User: The target is an ArsR family transcriptional regulator from an Omnitrophica bacterium.

Target sequence: MVDTLSLTKSKIRRALLRLFFANPSQKYYLRELERKLGYSAGNIRRELLRLKEDELFTTQKTANLLYYSLNSSHPLFEELKSIVSKTTQDDRSLKKALSSVLLKKHG

Starting nanobody, numbered sequentially along the chain: QVQLQESGGGLVQAGGSLRLSCKASGILLPFFSTTWYRQAPGKERELVALIRPLGNTKTVDSVKGRFTISRDNVQNTVYLEMNNLKPEDTAVYYCNANMGLLDLNYWGQGTQVTVSS

Predicted structure:
């Protein structure tokens, strides 16, 4: 019934959301993220590309590095920012909050 | 329950026009990338056009200038306007909604488009 929230199953994706929304104007390049998060660069890159495809993240090439940052124009940006700021490291709370964003339908 | 319901297919003469609709229930399409795919008999399914949450679109070269994708957020519907149809456009057209953030991926049942010469 609530098997639509694979976000809560991906530790890397949750870590990315927490890092970026804690510092919403900051940009990071891949090796920096590897050091900060402790996951392999390849696995982090895969998640970043998934989130870039959603247009939640964007990229900028500067001084031969590819930086990733949040796209503040994304329609869920403010809701995700609010959710991340209100949840701790409790993955169940994050899962529940994100699930409610999808269920906020206009009837 | 999430449903994508395609409509607007049919039989049309070459040079004609059709507008396909993909109406969603259970999800809000502006939070998804919505893509029209098509599959002719014996061929692999191919991307035709997509619209992303911010309204950015992409259309494959073979239909560029003839097909236009758009979204109506109030009706929660994505459209594919198909003009100057050719027999090679004959296929079943499928609507897909994808959100990588939550690993969500939904498909409609498809609508047949047949273009006679």

All structures and binding changes here are computed predictions, unconfirmed by measurement.

What's the likely effect of F31Y in CDR1?

Reply: Likely no real change. The binder's Phe31 rests against target Pro75 and Leu76. Tyrosine keeps both contacts and also reaches target Lys105, with no evident benefit. Either ring seems to suit this nonpolar patch, and the starting design remains the current lead.

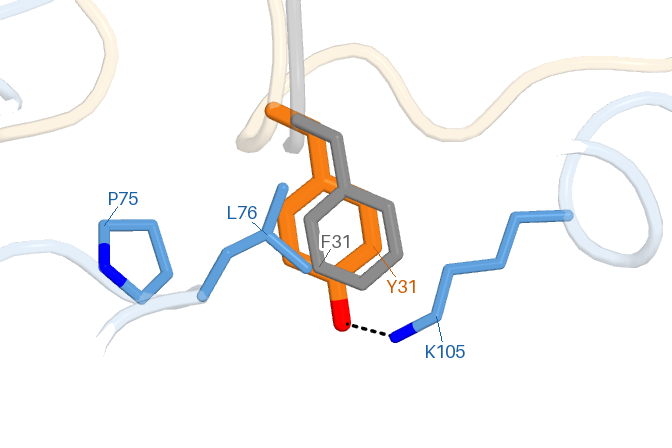
F31Y with the old side chain in gray, the new one in orange, and target Pro75, Leu76 and Lys105 in blue. These views use one predicted model apiece and draw its polar contacts as dashes; the text follows the consensus of the predictions, so the two can differ.

User: Identify the impact of L54V in CDR2 on binding strength.

Reply: Predicted binding strength decreases, so the mutation is dropped. The binder's Leu54 lies against target Glu55 and Ser73, and its backbone hydrogen-bonds to Glu55. Valine still touches Glu55 but loses that bond and the Ser73 contact. Those losses may outweigh a new contact between binder Pro53 and target His74.

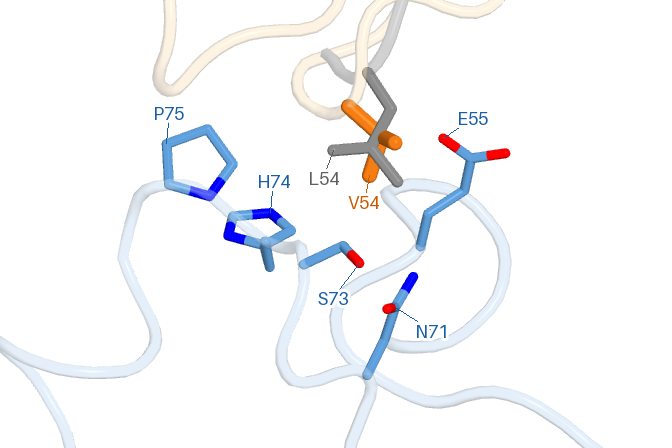
L54V beside target Glu55, Ser73 and His74.

User: If the current lead acquires S33R in CDR1, which way does binding move?

Reply: Probably nowhere; the prediction stays flat and serine is retained. The binder's Ser33 only grazes target Glu53, whereas arginine forms a salt bridge with it. Binder Gly100 also gains a backbone hydrogen bond to target Arg50. The cost of desolvating and ordering arginine may cancel these gains.

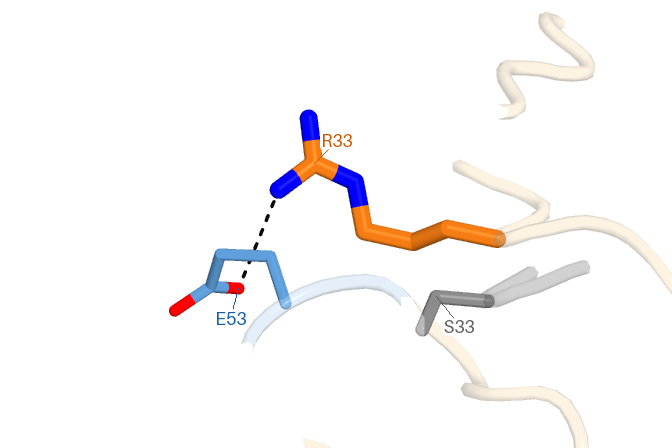
S33R next to target Glu53.

User: What's the likely effect of L102P in CDR3?

Reply: A large predicted loss in binding, so leucine stays. The binder's Leu102 nestles among the target's Leu7, Leu98 and Leu102. The proline candidate cannot be placed reliably, leaving its contacts unknown. Proline plausibly gives up hydrophobic reach while restricting the loop's backbone.

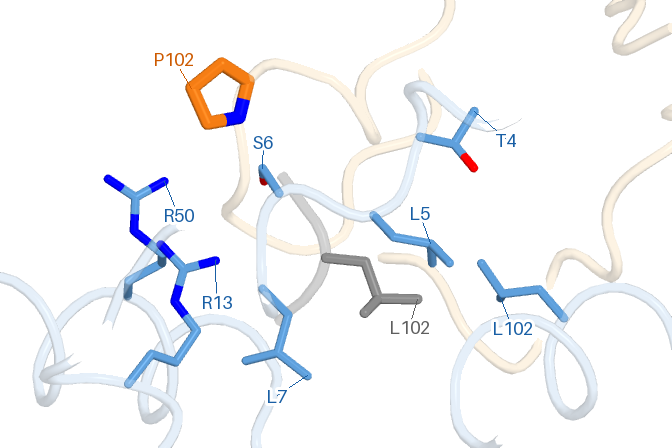
L102P laid onto the earlier design's pose, near target Leu7, Arg13 and Leu102.

User: How does R52G in CDR2 affect binding strength?

Reply: Computed binding strength increases, and this candidate becomes the current lead. The binder's Arg52 forms a salt bridge with target Glu53 and leans on Glu55, while glycine merely brushes Glu55. However, binder Pro53, Met99 and Leu102 gain contacts with target Glu55, Leu76 and Leu94, respectively. Removing a bulky side chain may let the loops settle, repaying the lost salt bridge.

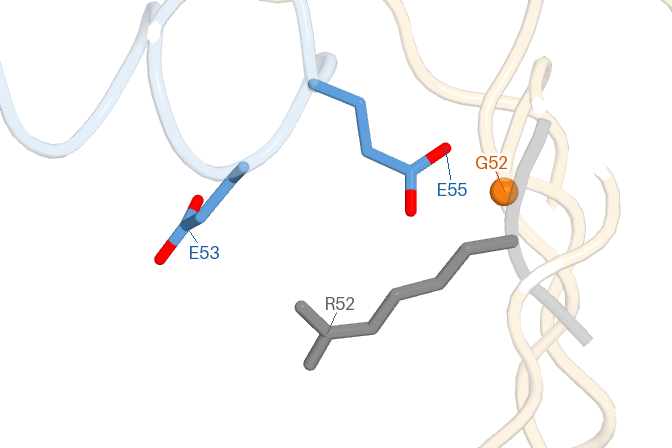
R52G with target Glu53 and Glu55.

User: Suppose this lead acquires L101G in CDR3. Where does binding go?

Reply: Sharply downward in the prediction, so the mutation is discarded. The binder's Leu101 sits among target Leu17, Leu51, Leu56, Leu80 and Leu94. Glycine keeps the backbone hydrogen bonds to target Arg13 and Asp54 but loses all that packing. The binder also shifts, gaining some contacts and losing others, including those of its Leu28 with target Leu102 and its Phe31 with target Val101. Filling this leucine pocket appears to anchor the interface.

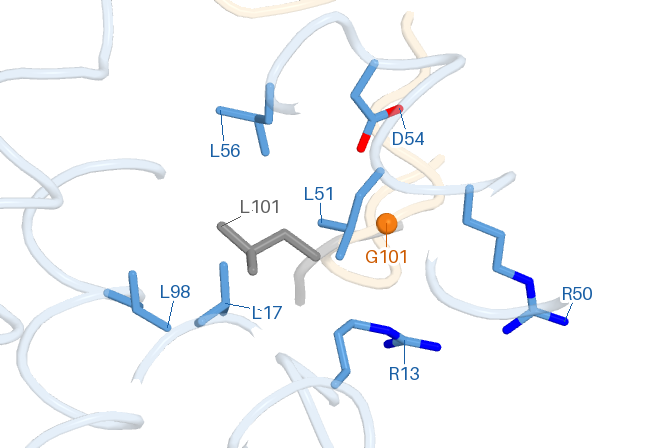
L101G amid target Arg13, Leu17, Leu51, Asp54 and Leu56.

User: What's the likely effect of F31Y now that R52G is present?

Reply: Likely no real change, and phenylalanine stays. Both rings touch target Pro75, Leu76, Val101 and Leu102, so the added hydroxyl again seems to offer little.

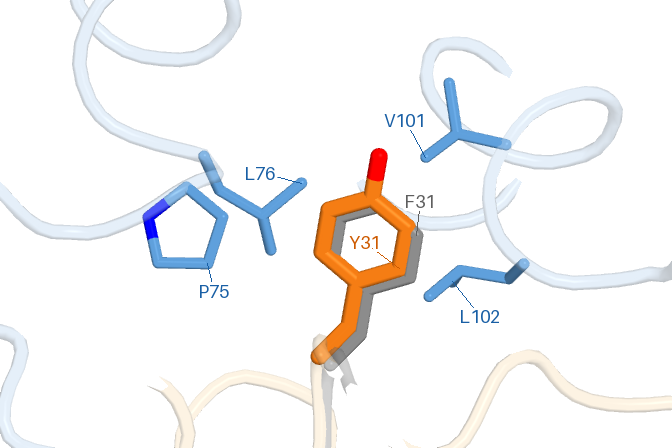
F31Y against target Pro75, Leu76, Val101 and Leu102.

User: Identify the impact of L54H in CDR2.

Reply: Predicted binding strength falls steeply, and the candidate is set aside. The binder's Leu54 has its backbone bond to target Glu55 and contacts with Glu55 and Ser73, but histidine yields no dependable arrangement to compare. A polar ring may fit poorly against these target loops.

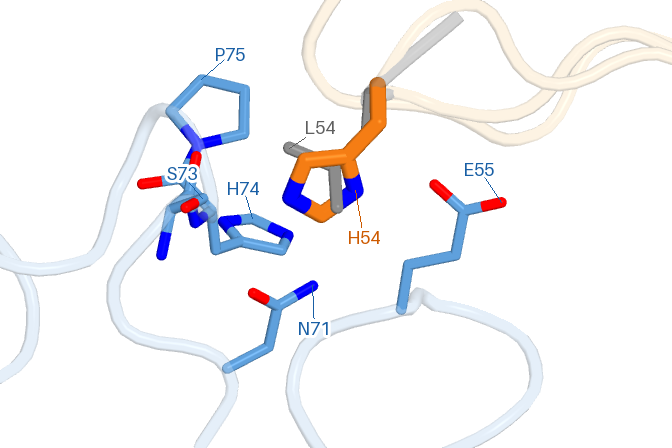
L54H near target Glu55, Ser73 and His74.

User: If the current lead takes on M99Y in CDR3, which direction does binding move?

Reply: Far downward, by prediction, so methionine is kept. The binder's Met99 contacts target Leu76 and Leu102. The tyrosine complex is too uncertain to read, though a rigid, wider ring may not fit where flexible methionine does.

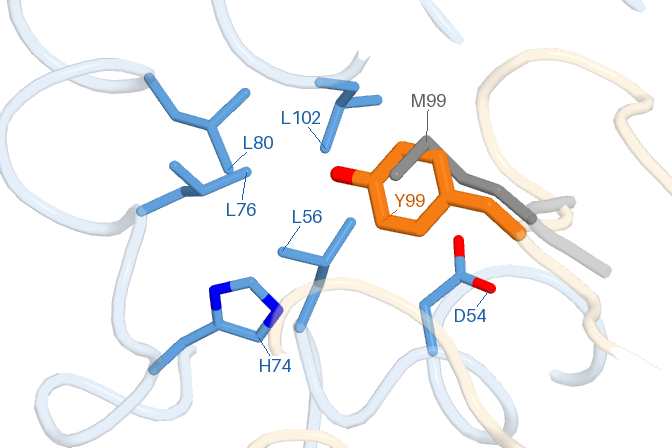
M99Y with target Leu76, Leu80 and Leu102.

User: What's the likely effect of S33L in CDR1?

Reply: Likely no real change, leaving the current lead as it is. Here the binder's Ser33 hydrogen-bonds to the backbone of target Glu53, while leucine hardly reaches that residue. Since arginine and leucine each fare about as well as serine, this contact appears dispensable.

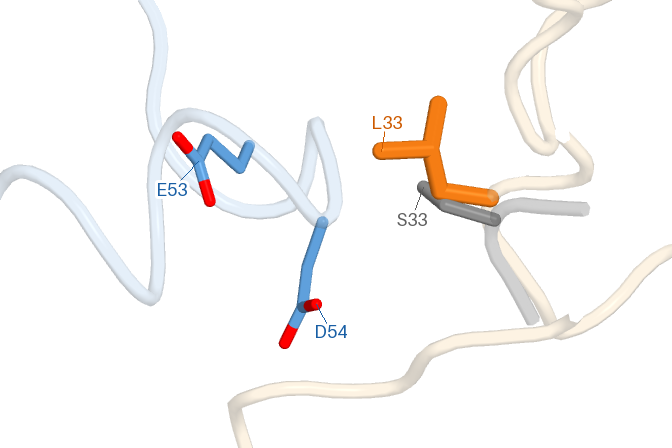
S33L beside target Glu53 and Asp54.

User: How does D103F in CDR3 affect binding strength?

Reply: Modelled binding strength drops greatly, so aspartate stays. The binder's Asp103 forms salt bridges with target Arg13 and Arg50, although it lies near the like-charged target Asp91. Phenylalanine instead rests against target Lys9 and Arg13. Pairing with the arginines seems worth much more than the new packing or any relief from repulsion.

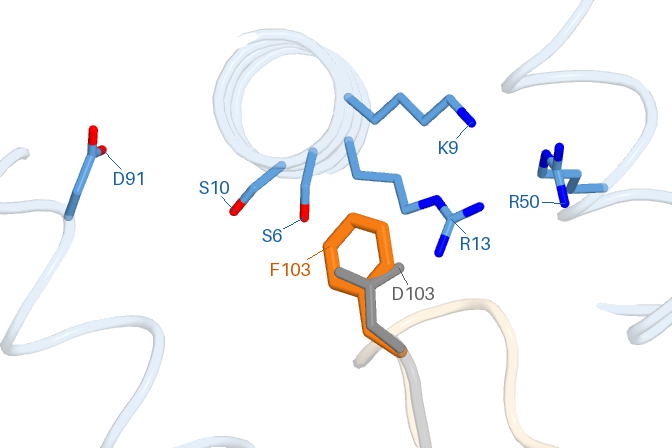
D103F among target Lys9, Arg13, Arg50 and Asp91.

User: With L28M in CDR1, which way would binding move?

Reply: Probably nowhere; it is expected to stay flat, and the mutation is not adopted. The binder's Leu28 touches target Leu103 and Lys104 and shares a backbone-to-backbone hydrogen bond with target Leu102. Methionine trades these for contact with target His106, suggesting that this end of the target accepts several arrangements.

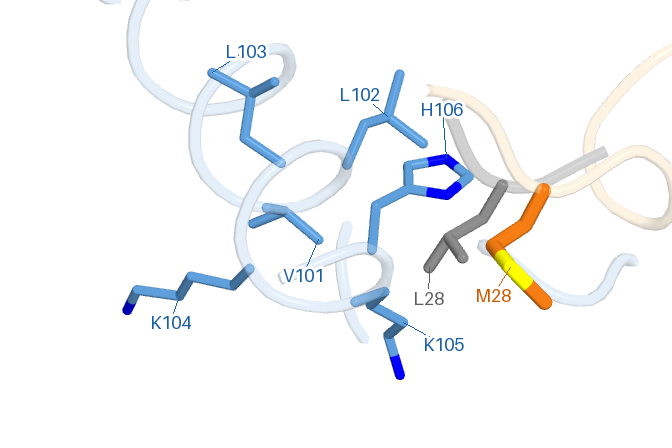
L28M along target Val101 through His106.

User: What's the likely effect of P30I in CDR1?

Reply: Likely no real change, so proline remains. Either residue only skims target Pro75. Elsewhere, binder Met99 loses contact with target Leu76, and binder Leu102 with target Leu94 and Lys95, apparently at little cost.

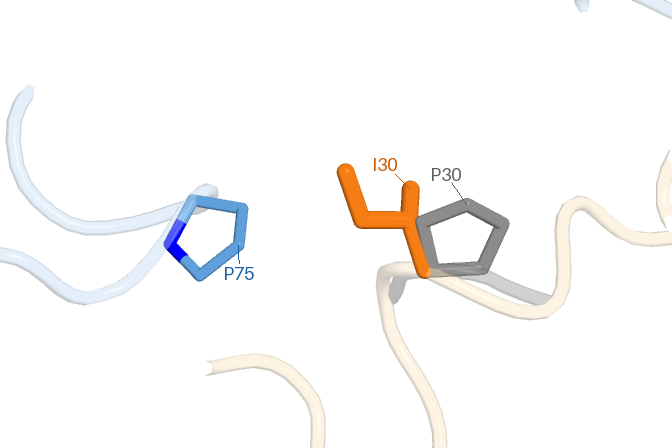
P30I next to target Pro75.

User: Identify the impact of G26E in CDR1.

Reply: Predicted binding strength is essentially unaffected, and glycine stays. Both residues make only glancing contact with target Leu103, and the added charge finds no partner at this edge of the interface.

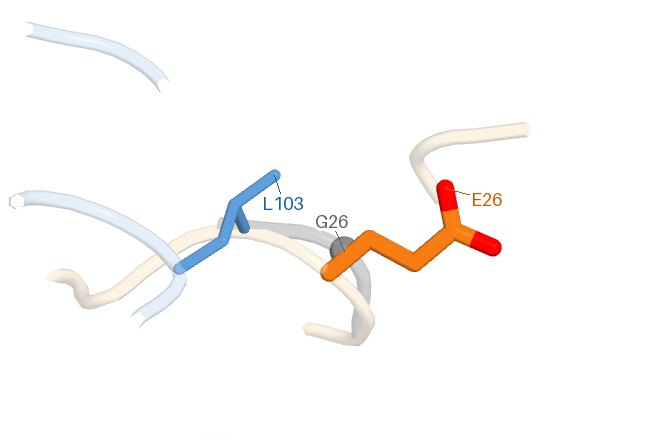
G26E near target Leu103.

User: If the current lead, carrying R52G, acquires L54V, where does binding go?

Reply: Upward, according to the prediction, making this candidate the current lead. Like Leu54, the binder's Val54 now holds the backbone bond to target Glu55 and touches Glu55 and Ser73. Both it and binder Pro53 also gain contact with target His74. The same mutation loses that bond and fares worse alongside binder Arg52, so Gly52 may give CDR2 the freedom to seat a shorter, branched side chain.

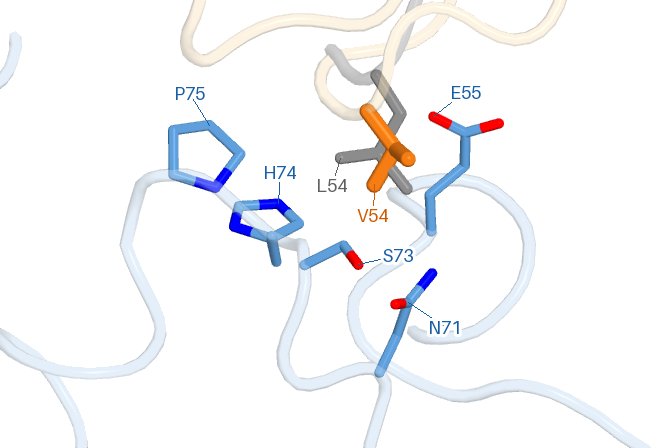
L54V with target Glu55, Ser73 and His74.

User: What's the likely effect of G100N in CDR3?

Reply: A predicted gain in binding, and the mutation is carried forward. The binder's Gly100 makes backbone hydrogen bonds to target Arg13 and Asp54. Asparagine preserves both, lies against target Arg50, and adds hydrogen bonds to the Arg50 backbone and target Glu53. A small amide seems well matched to this polar stretch of helix.

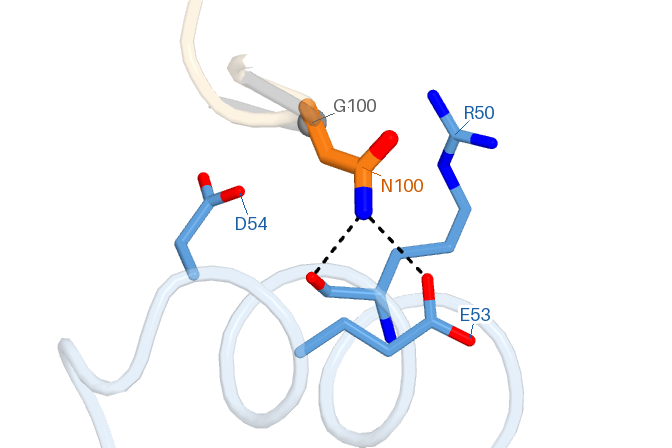
G100N beside target Arg50, Glu53 and Asp54.

User: Which design is best overall, and what does this target want from a binder?

Reply: The best is R52G+L54V+G100N, predicted to bind far better than the start, with a confidently modelled interface.

Final sequence: QVQLQESGGGLVQAGGSLRLSCKASGILLPFFSTTWYRQAPGKERELVALIGPVGNTKTVDSVKGRFTISRDNVQNTVYLEMNNLKPEDTAVYYCNANMNLLDLNYWGQGTQVTVSS

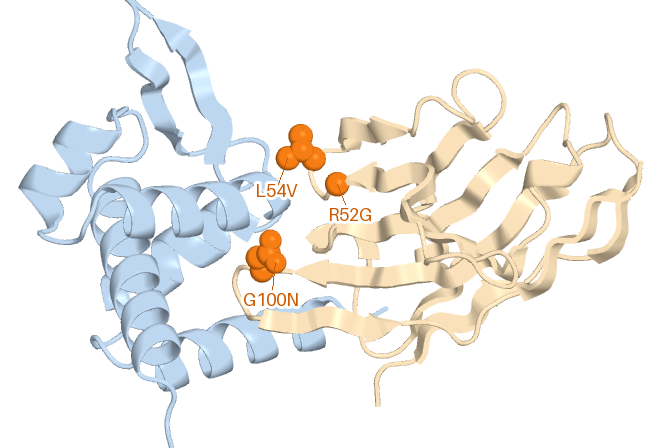
The whole final complex, with the target in pale blue, the binder in pale orange and side chains that differ from the start as orange spheres.

The predictions favor a CDR3 that combines hydrophobic anchors with polar partners. Binder Leu101 fills the pocket around target Leu17, Leu51 and Leu80, while binder Met99 and Leu102 meet further leucines. Binder Asp103 supplies a negative charge for target Arg13, and binder Asn100 adds hydrogen bonds at target Arg50 and Glu53.

In CDR2, they favor glycine at 52 and, with that in place, valine at 54, keeping the backbone bond to target Glu55. In CDR1, either phenylalanine or tyrosine at 31 covers target Pro75 and Leu76, while the mutations tried at 26, 28, 30 and 33 make little difference.

The predictions argue against stripping the binder's side chain at 101, placing proline at 102, or introducing tyrosine at 99, phenylalanine at 103 or histidine at 54. Nor do they reward an arginine for its salt bridge to target Glu53. A close fit of the loops appears to matter more.